# Side-chain changes in a minibinder against a DUF3846 domain-containing protein

The starting design was a 64-residue minibinder that laid its second and third helices against a bacterial DUF3846 domain-containing protein. All structures and effects on binding described here were predicted by computer, and none was measured.

Target sequence: MSKYCKYIIIKDNELKILKTKRMTDLVKRELGVFDYRDYLFEEDLSIYLLVKDLSIYDDDTTIIYRGYLNDCDGVFNGTVIFTKMDELGYVSLSNNDVDLILKHLCKLPNGLFEMRYSIDNTYQSFDC

Starting binder: MSEKEQQEALDALKEVVKEKFPRLSPNHQAVVTFLIDQAQEKIGNERATLNLMEQATEQLSVLD

Folding the sequences together gives this model.
Amino acid sequence: MSKYCKYIIIKDNELKILKTKRMTDLVKRELGVFDYRDYLFEEDLSIYLLVKDLSIYDDDTTIIYRGYLNDCDGVFNGTVIFTKMDELGYVSLSNNDVDLILKHLCKLPNGLFEMRYSIDNTYQSFDC
Amino acid sequence: MSEKEQQEALDALKEVVKEKFPRLSPNHQAVVTFLIDQAQEKIGNERATLNLMEQATEQLSVLD
Repeated sequence: MSKYCKYIIIKDNELKILKTKRMTDLVKRELGVFDYRDYLFEEDLSIYLLVKDLSIYDDDTTIIYRGYLNDCDGVFNGTVIFTKMDELGYVSLSNNDVDLILKHLCKLPNGLFEMRYSIDNTYQSFDC
Repeated sequence: MSEKEQQEALDALKEVVKEKFPRLSPNHQAVVTFLIDQAQEKIGNERATLNLMEQATEQLSVLD
């Protein structure tokens, strides 16, 4: 019996909480087969941000981030996906996982998203 | 780099942005505007300011 995996996707300047039975196919369709990177969003919960690798020419969705994963403030162009993984593969985000992710996102007046990773997991805060 | 030097570099970038802005898509315009505003806010924090300016410059490169 296949289980649904809950994930968060930001695409076309909209955030959606969706489910799929085929998370691997979903990621390949949205981000490409070999051209995406995973960034650690929350280590203790194994939550990752998946982004298309270095595609400046995507005129789709942009997320501004102030995360640990890169040098100071930066930009992800195109579609981004939040997901959870364990040693066996993709697992569903819980409702608490979704709430945590949304806590660190805000939609700016210009329609872009800003991600802040300066919560109490501050080992890698760039904006001290 | 001093705050004065950071501001001078940012002012120069703002002139490049002004020239290229009409040719950017609406999404790239919004991104560049946000990055320039954030770089201005971060003057004094050299690493953050220069990283934001670099990101803005990369967004402009879509016109190349």

Binder Ser25, Asn27 and His28 gathered around Asp59 in an acidic target loop. Along helix 2, Val31, Phe34 and Leu35 covered a largely nonpolar patch that included target Ile64, Val75 and Leu112. On helix 3, Arg47 formed a salt bridge with target Asp71, and Gln59 hydrogen-bonded to target Asn77. Each mutant was made from, and compared with, the best binder so far, called the reference.

1. The first mutant combined Lys42→Tyr and Val62→Ile. Lys42 had no lasting contact with the target, while Val62 rested against target Ile56 and Tyr57. The pair was predicted to be harmless but brought no gain, so the reference stayed. Tyr42 only grazed target Arg66, Ile62 kept the valine's partners, and binder Asn27 gained a hydrogen bond to target Thr62. Neither larger side chain seemed to add useful packing.

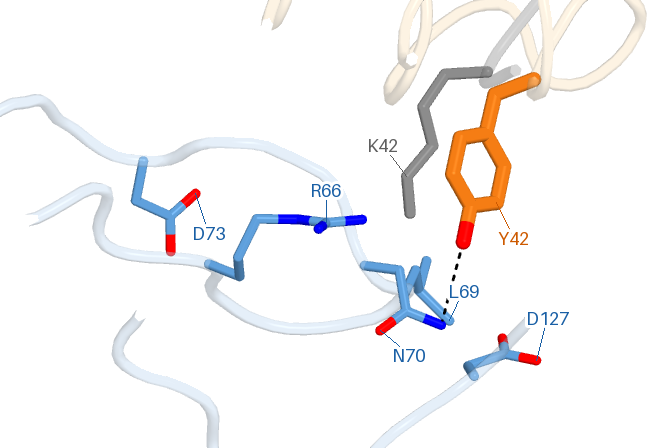
Lys42→Tyr near target Arg66, Leu69 and Asp73, with the old side chain gray, the new one orange and target residues blue. Throughout, dashed lines are the polar contacts of just the one model drawn; the text goes by what most predictions agree on, which may be fewer bonds.

2. Val31→Gly removed a helix 2 side chain that lay against target Thr62 and Leu112. The mutation was predicted to be very helpful, and this mutant became the reference. The binder shifted, leaving Gly31 in faint contact with target Thr61, Ile64 and Val75. Binder Ser25 gained a hydrogen bond to target Asp60, and Asn27 settled against target Thr61 and bonded to its backbone. In exchange, binder His28 and Gln59 lost contacts with target Ile56, and His28 its packing against target Asp59. Glycine usually destabilizes a helix, but here the valine had probably obstructed a better fit.

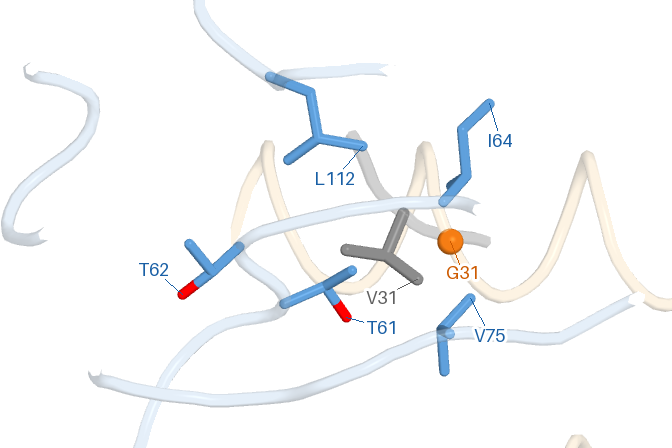
Val31→Gly among target Thr61, Thr62, Ile64, Val75 and Leu112.

3. Gln59→Gly removed a helix 3 side chain that hydrogen-bonded to target Thr61 and Asn77 and leaned on target Val75. It was predicted to be very harmful, and the binder could no longer be placed reliably. The glutamine had probably anchored this end of the helix, which glycine may also have loosened.

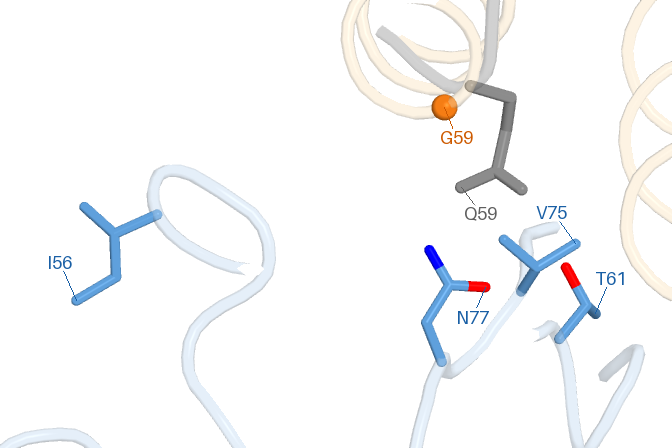
Gln59→Gly beside target Ile56, Thr61, Val75 and Asn77.

4. Leu35→Ile and Leu52→Val replaced leucines that touched target Gly74 and Val75, and target Asp73, respectively. Together they were predicted to be strongly harmful, and no dependable arrangement of the complex emerged. Both replacements branch close to the backbone and suit helices less well than leucine, so shape may have mattered as much as hydrophobicity.

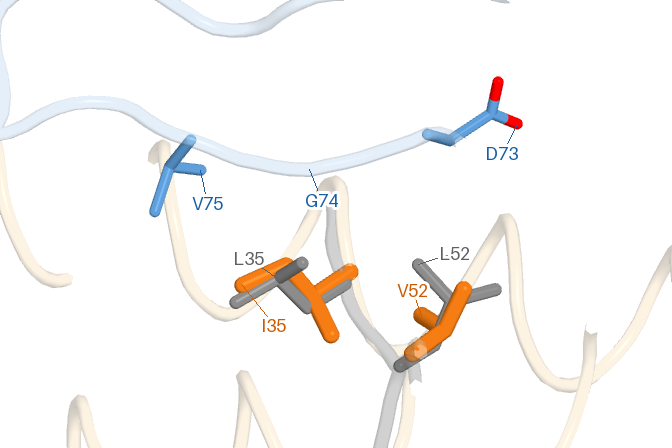
Leu35→Ile and Leu52→Val with target Asp73, Gly74 and Val75.

5. Gln55→Arg was paired with Glu58→Thr on helix 3. Gln55 had hydrogen-bonded to the backbone of target Asp73 and Val75, and Glu58 had rested on target Ile56. The predicted effect was very harmful. Arg55 kept the bond to target Asp73 and reached target Tyr65 but lost Val75, while Thr58 still met target Ile56. Binder Ser25 and Asn27 also rearranged their contacts. An amide both donates and accepts hydrogen bonds, so glutamine may have matched the target strand better than arginine, whose side chain only donates.

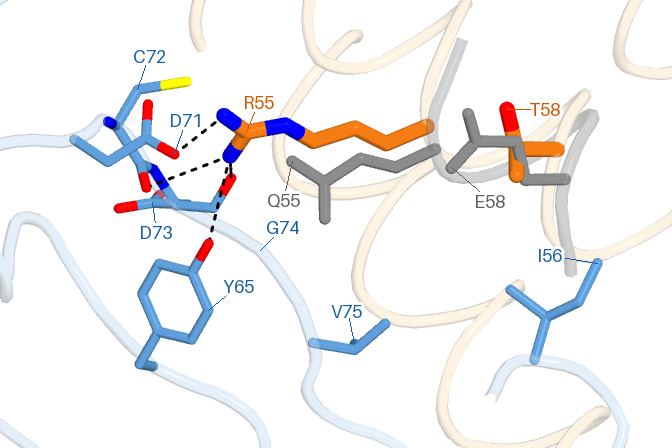
Gln55→Arg and Glu58→Thr with target Ile56, Tyr65, Asp73 and Val75.

6. Phe34→His came with Ala48→Gly. Phe34 had covered target Ile64, Arg66, Asp73 and Gly74, whereas Ala48 had no regular partner on the target. This combination was predicted to be highly harmful and left the binder's position uncertain. A smaller, more polar ring may have filled the site poorly, or the glycine may have weakened helix 3.

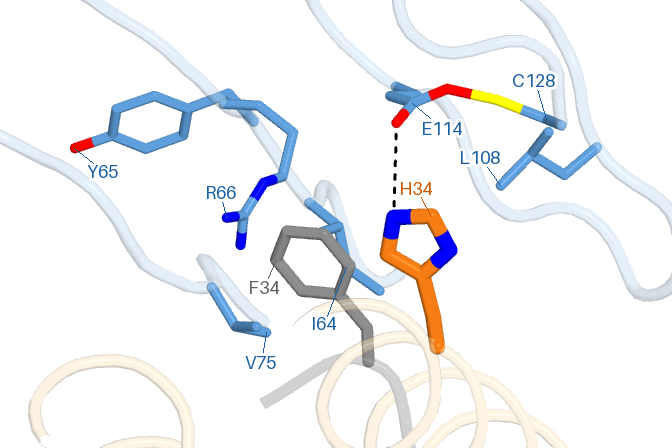
Phe34→His near target Ile64, Tyr65, Arg66 and Val75.

7. Leu35→Phe and Leu52→Glu changed the two leucines lying along target Asp73 to Val75. The prediction was again severely harmful, with no trustworthy placement of the binder. A glutamate beside target Asp73 could have been repelled, and the phenylalanine could have been too bulky, but their effects were not separated.

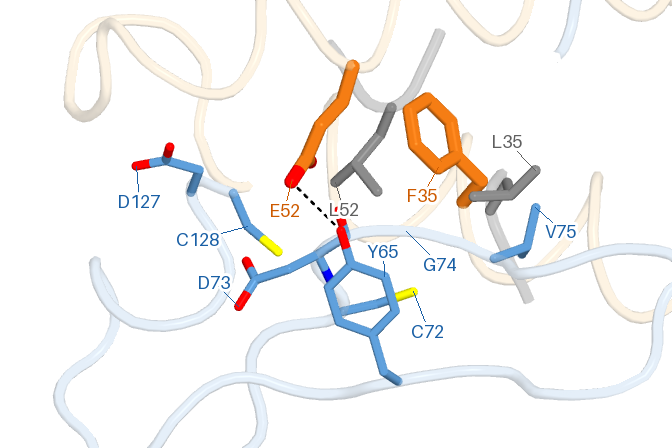
Leu35→Phe and Leu52→Glu with target Cys72, Asp73, Gly74 and Val75.

8. Glu58→Ile put a nonpolar side chain where glutamate had contacted target Ile56. On its own, it was predicted to be very harmful. Ile58 lay against target Tyr57 instead. That small change did not explain so large a loss, although a short, branched side chain may have suited the position poorly.

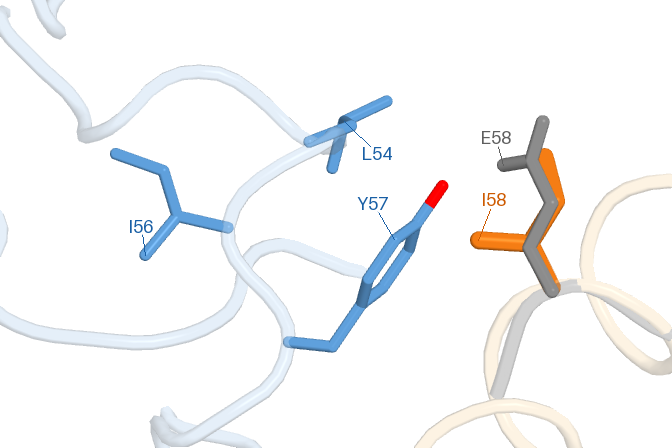
Glu58→Ile beside target Leu54, Ile56 and Tyr57.

9. Asn27→Ser and Gln59→Leu replaced two amides. Asn27 had bonded to target Asn13 and the Thr61 backbone while touching target Asp60 and Leu112, and Gln59 had bonded to target Thr61 and Asn77. The mutations were predicted to be strongly harmful. Ser27 bonded to target Asp60 and Thr61 but no longer reached Asn13 or Leu112, and binder His28 lost its bond to Asp60. Leu59 merely brushed the glutamine's polar partners. Lost hydrogen bonds at either site could have been responsible.

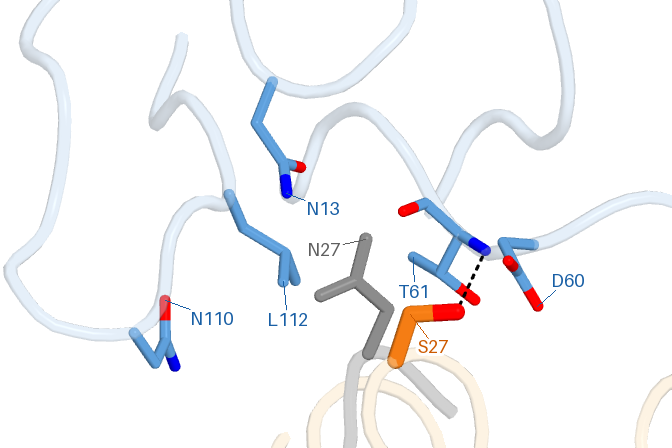
Asn27→Ser among target Asn13, Asp60, Thr61 and Leu112.

10. Gln55→Tyr and Gln59→Arg exchanged the glutamines that tied helix 3 to the backbone of target Asp73 and Val75 and to target Thr61 and Asn77. Predicted to be very harmful, the pair yielded no well-defined complex. The larger side chains probably could not reproduce the amides' hydrogen bonds in the same space.

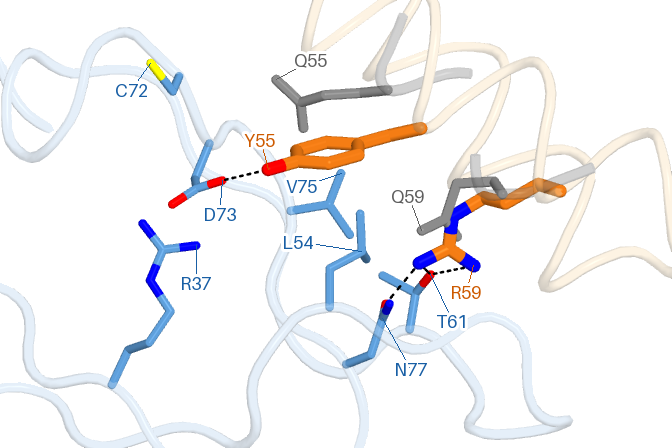
Gln55→Tyr and Gln59→Arg with target Thr61, Asp73, Val75 and Asn77.

11. Phe34→Tyr added a hydroxyl to the ring lying over target Ile64, Arg66, Asp73 and Gly74. It came with Arg47→Leu, at a position that no longer held steadily to the target. The outcome was predicted to be highly harmful. Tyr34 bonded to the backbone of target Tyr65 but lost Arg66, and Leu47 found no partner. The new bond may not have repaid the cost of taking a hydroxyl out of water.

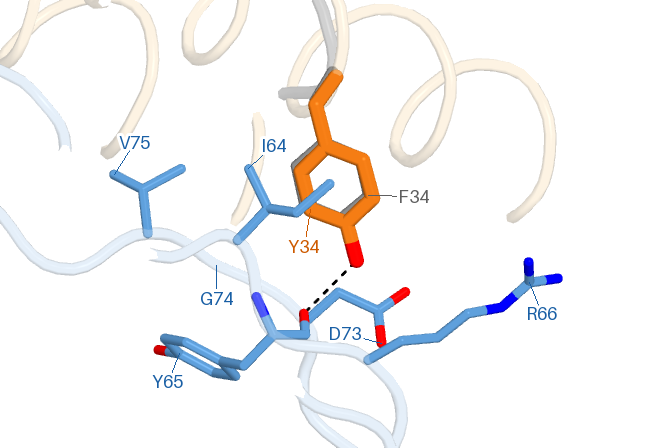
Phe34→Tyr with target Ile64, Tyr65, Arg66 and Asp73.

12. Gly31→Ala and Glu58→Gln altered the glycine that skimmed target Thr61, Ile64 and Val75 and the glutamate on target Ile56. These modest changes were predicted to be very harmful. Ala31 pressed against target Val75, Gln58 kept only a light contact with target Ile56, and binder Asn27 left target Leu112. Even a methyl group may have held helix 2 away, as valine apparently had, though Gln58 could have contributed.

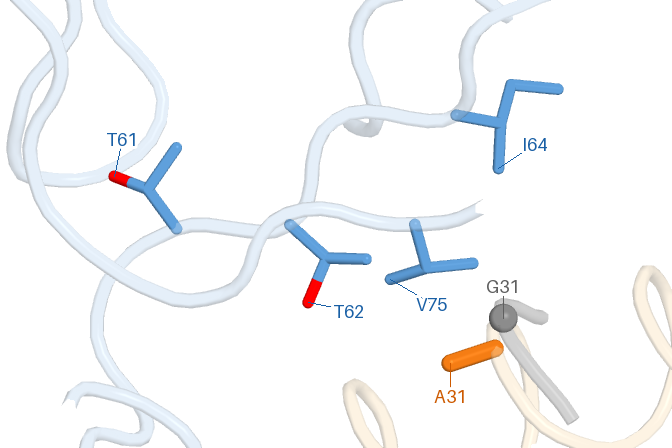
Gly31→Ala among target Thr61, Thr62, Ile64 and Val75.

13. Phe34→Tyr was next combined with Ser61→Arg. Phe34 occupied its site between target Ile64 and Gly74, and Ser61 scarcely reached target Tyr57. The pairing was predicted to be strongly harmful. Tyr34 kept the ring's partners and bonded to the target Tyr65 backbone, and Arg61 both lay against and bonded to target Tyr57, but binder Gln38 lost its bond to target Asp73. Tyr34 was common to this mutant and mutant 11, which made it the likelier cause without isolating it.

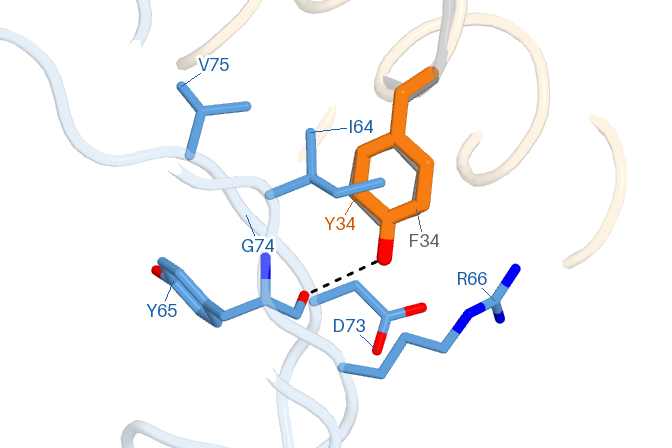
Phe34→Tyr beside target Tyr65, Arg66, Asp73 and Gly74.

14. His28→Arg was joined by Glu58→Lys. His28 had hydrogen-bonded to target Asp60 and the Asp59 backbone, while Glu58 lay on target Ile56. The pair was predicted to be helpful, and both mutations joined Gly31 in the reference. Arg28 bonded to the backbone of target Ile56 and Asp59, and Lys58 made only glancing contact with Ile56. Arginine's reach, or the more positive charge near target Asp58, Asp59 and Asp60, may have supplied the gain, but neither mutation was tested alone.

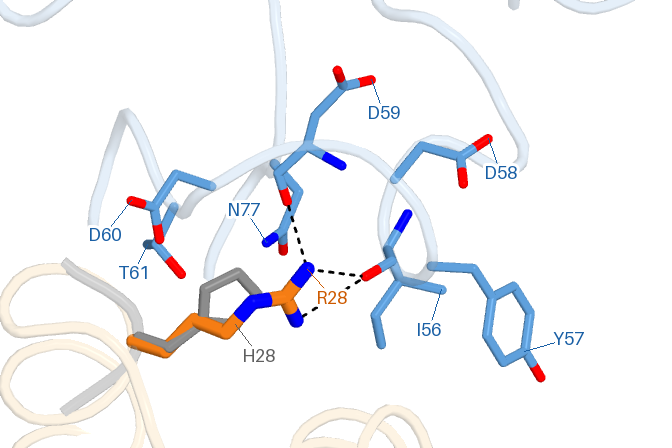
His28→Arg with target Ile56, Asp58, Asp59 and Asp60.

15. Phe34→Met and Leu35→Phe moved the aromatic ring one position along helix 2. Phe34 had spanned target Ile64, Arg66, Asp73 and Gly74, and Leu35 had met target Gly74 and Val75. Against the new reference, the change was predicted to be very harmful. Met34 retained only target Ile64 and Arg66, while Phe35 covered target Asp73 to Val75. Binder Gln38 lost its hold on target Asp73, and binder Gln55 its bond to target Val75, suggesting that the relocated ring crowded its polar neighbors.

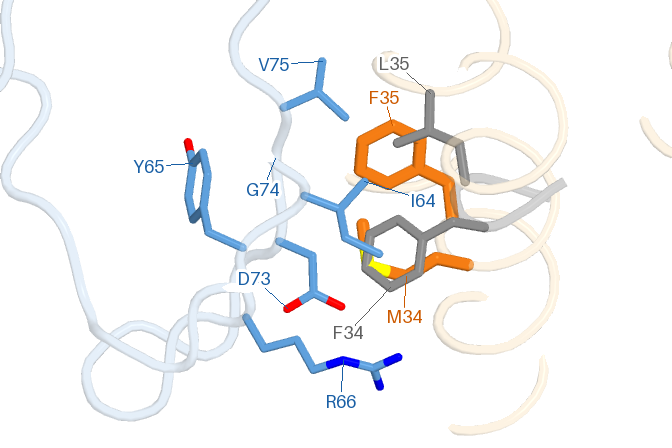
Phe34→Met and Leu35→Phe with target Ile64, Arg66, Asp73 and Val75.

16. Leu52→Phe and Gln55→Glu changed the leucine against target Asp73 and the glutamine bonded to the backbone of target Asp73 and Val75. Their predicted effect was severely harmful. Phe52 moved to target Cys72, and Glu55 touched target Cys72, Gly74 and Val75 without the backbone bonds. Binder Asn27 also lost contacts with target Asn13, Thr61 and Leu112. A charged glutamate cannot donate a hydrogen bond, and this, or the larger ring, may have unsettled the interface.

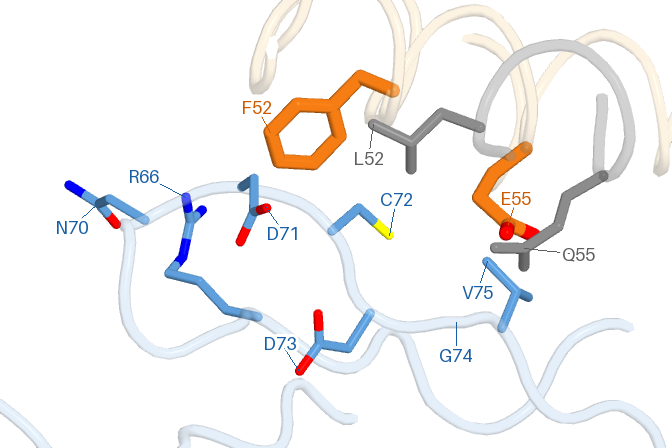
Leu52→Phe and Gln55→Glu with target Cys72, Asp73, Gly74 and Val75.

The best design was mutant 14, which carried Val31→Gly, His28→Arg and Glu58→Lys. It was predicted to bind far better than the starting design, and its interface was modelled with confidence.

Final binder: MSEKEQQEALDALKEVVKEKFPRLSPNRQAGVTFLIDQAQEKIGNERATLNLMEQATKQLSVLD

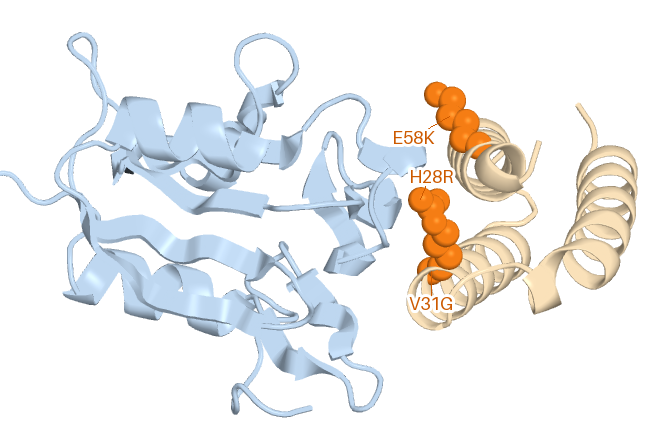
The final complex, with the target pale blue, the binder pale orange and side chains that differ from the start as orange spheres.

The predictions favored a binder that left room at position 31, where glycine alone gave the largest gain. Nearby, they favored Phe34 over target Ile64 and Arg66, with Leu35 and Leu52 along target Asp73 to Val75. Binder amides surrounded this nonpolar center: Asn27 bonded to target Asn13 and Thr61, Gln38 to target Asp73, Gln55 to the target strand's backbone, and Gln59 to target Asn77. At the acidic loop, the preferred binder offered Ser25 to target Asp60 and carried Arg28 together with Lys58.

The clearest changes to avoid were valine at binder position 31, isoleucine at 58 and glycine at 59. Paired mutations also argued against polar rings at 34, aromatic or β-branched replacements for the two leucines, acids at 52 or 55, and giving up the amides at 27, 55 and 59. New contacts did not by themselves improve predicted binding, which appeared to depend on a close fit that kept these hydrogen bonds in place.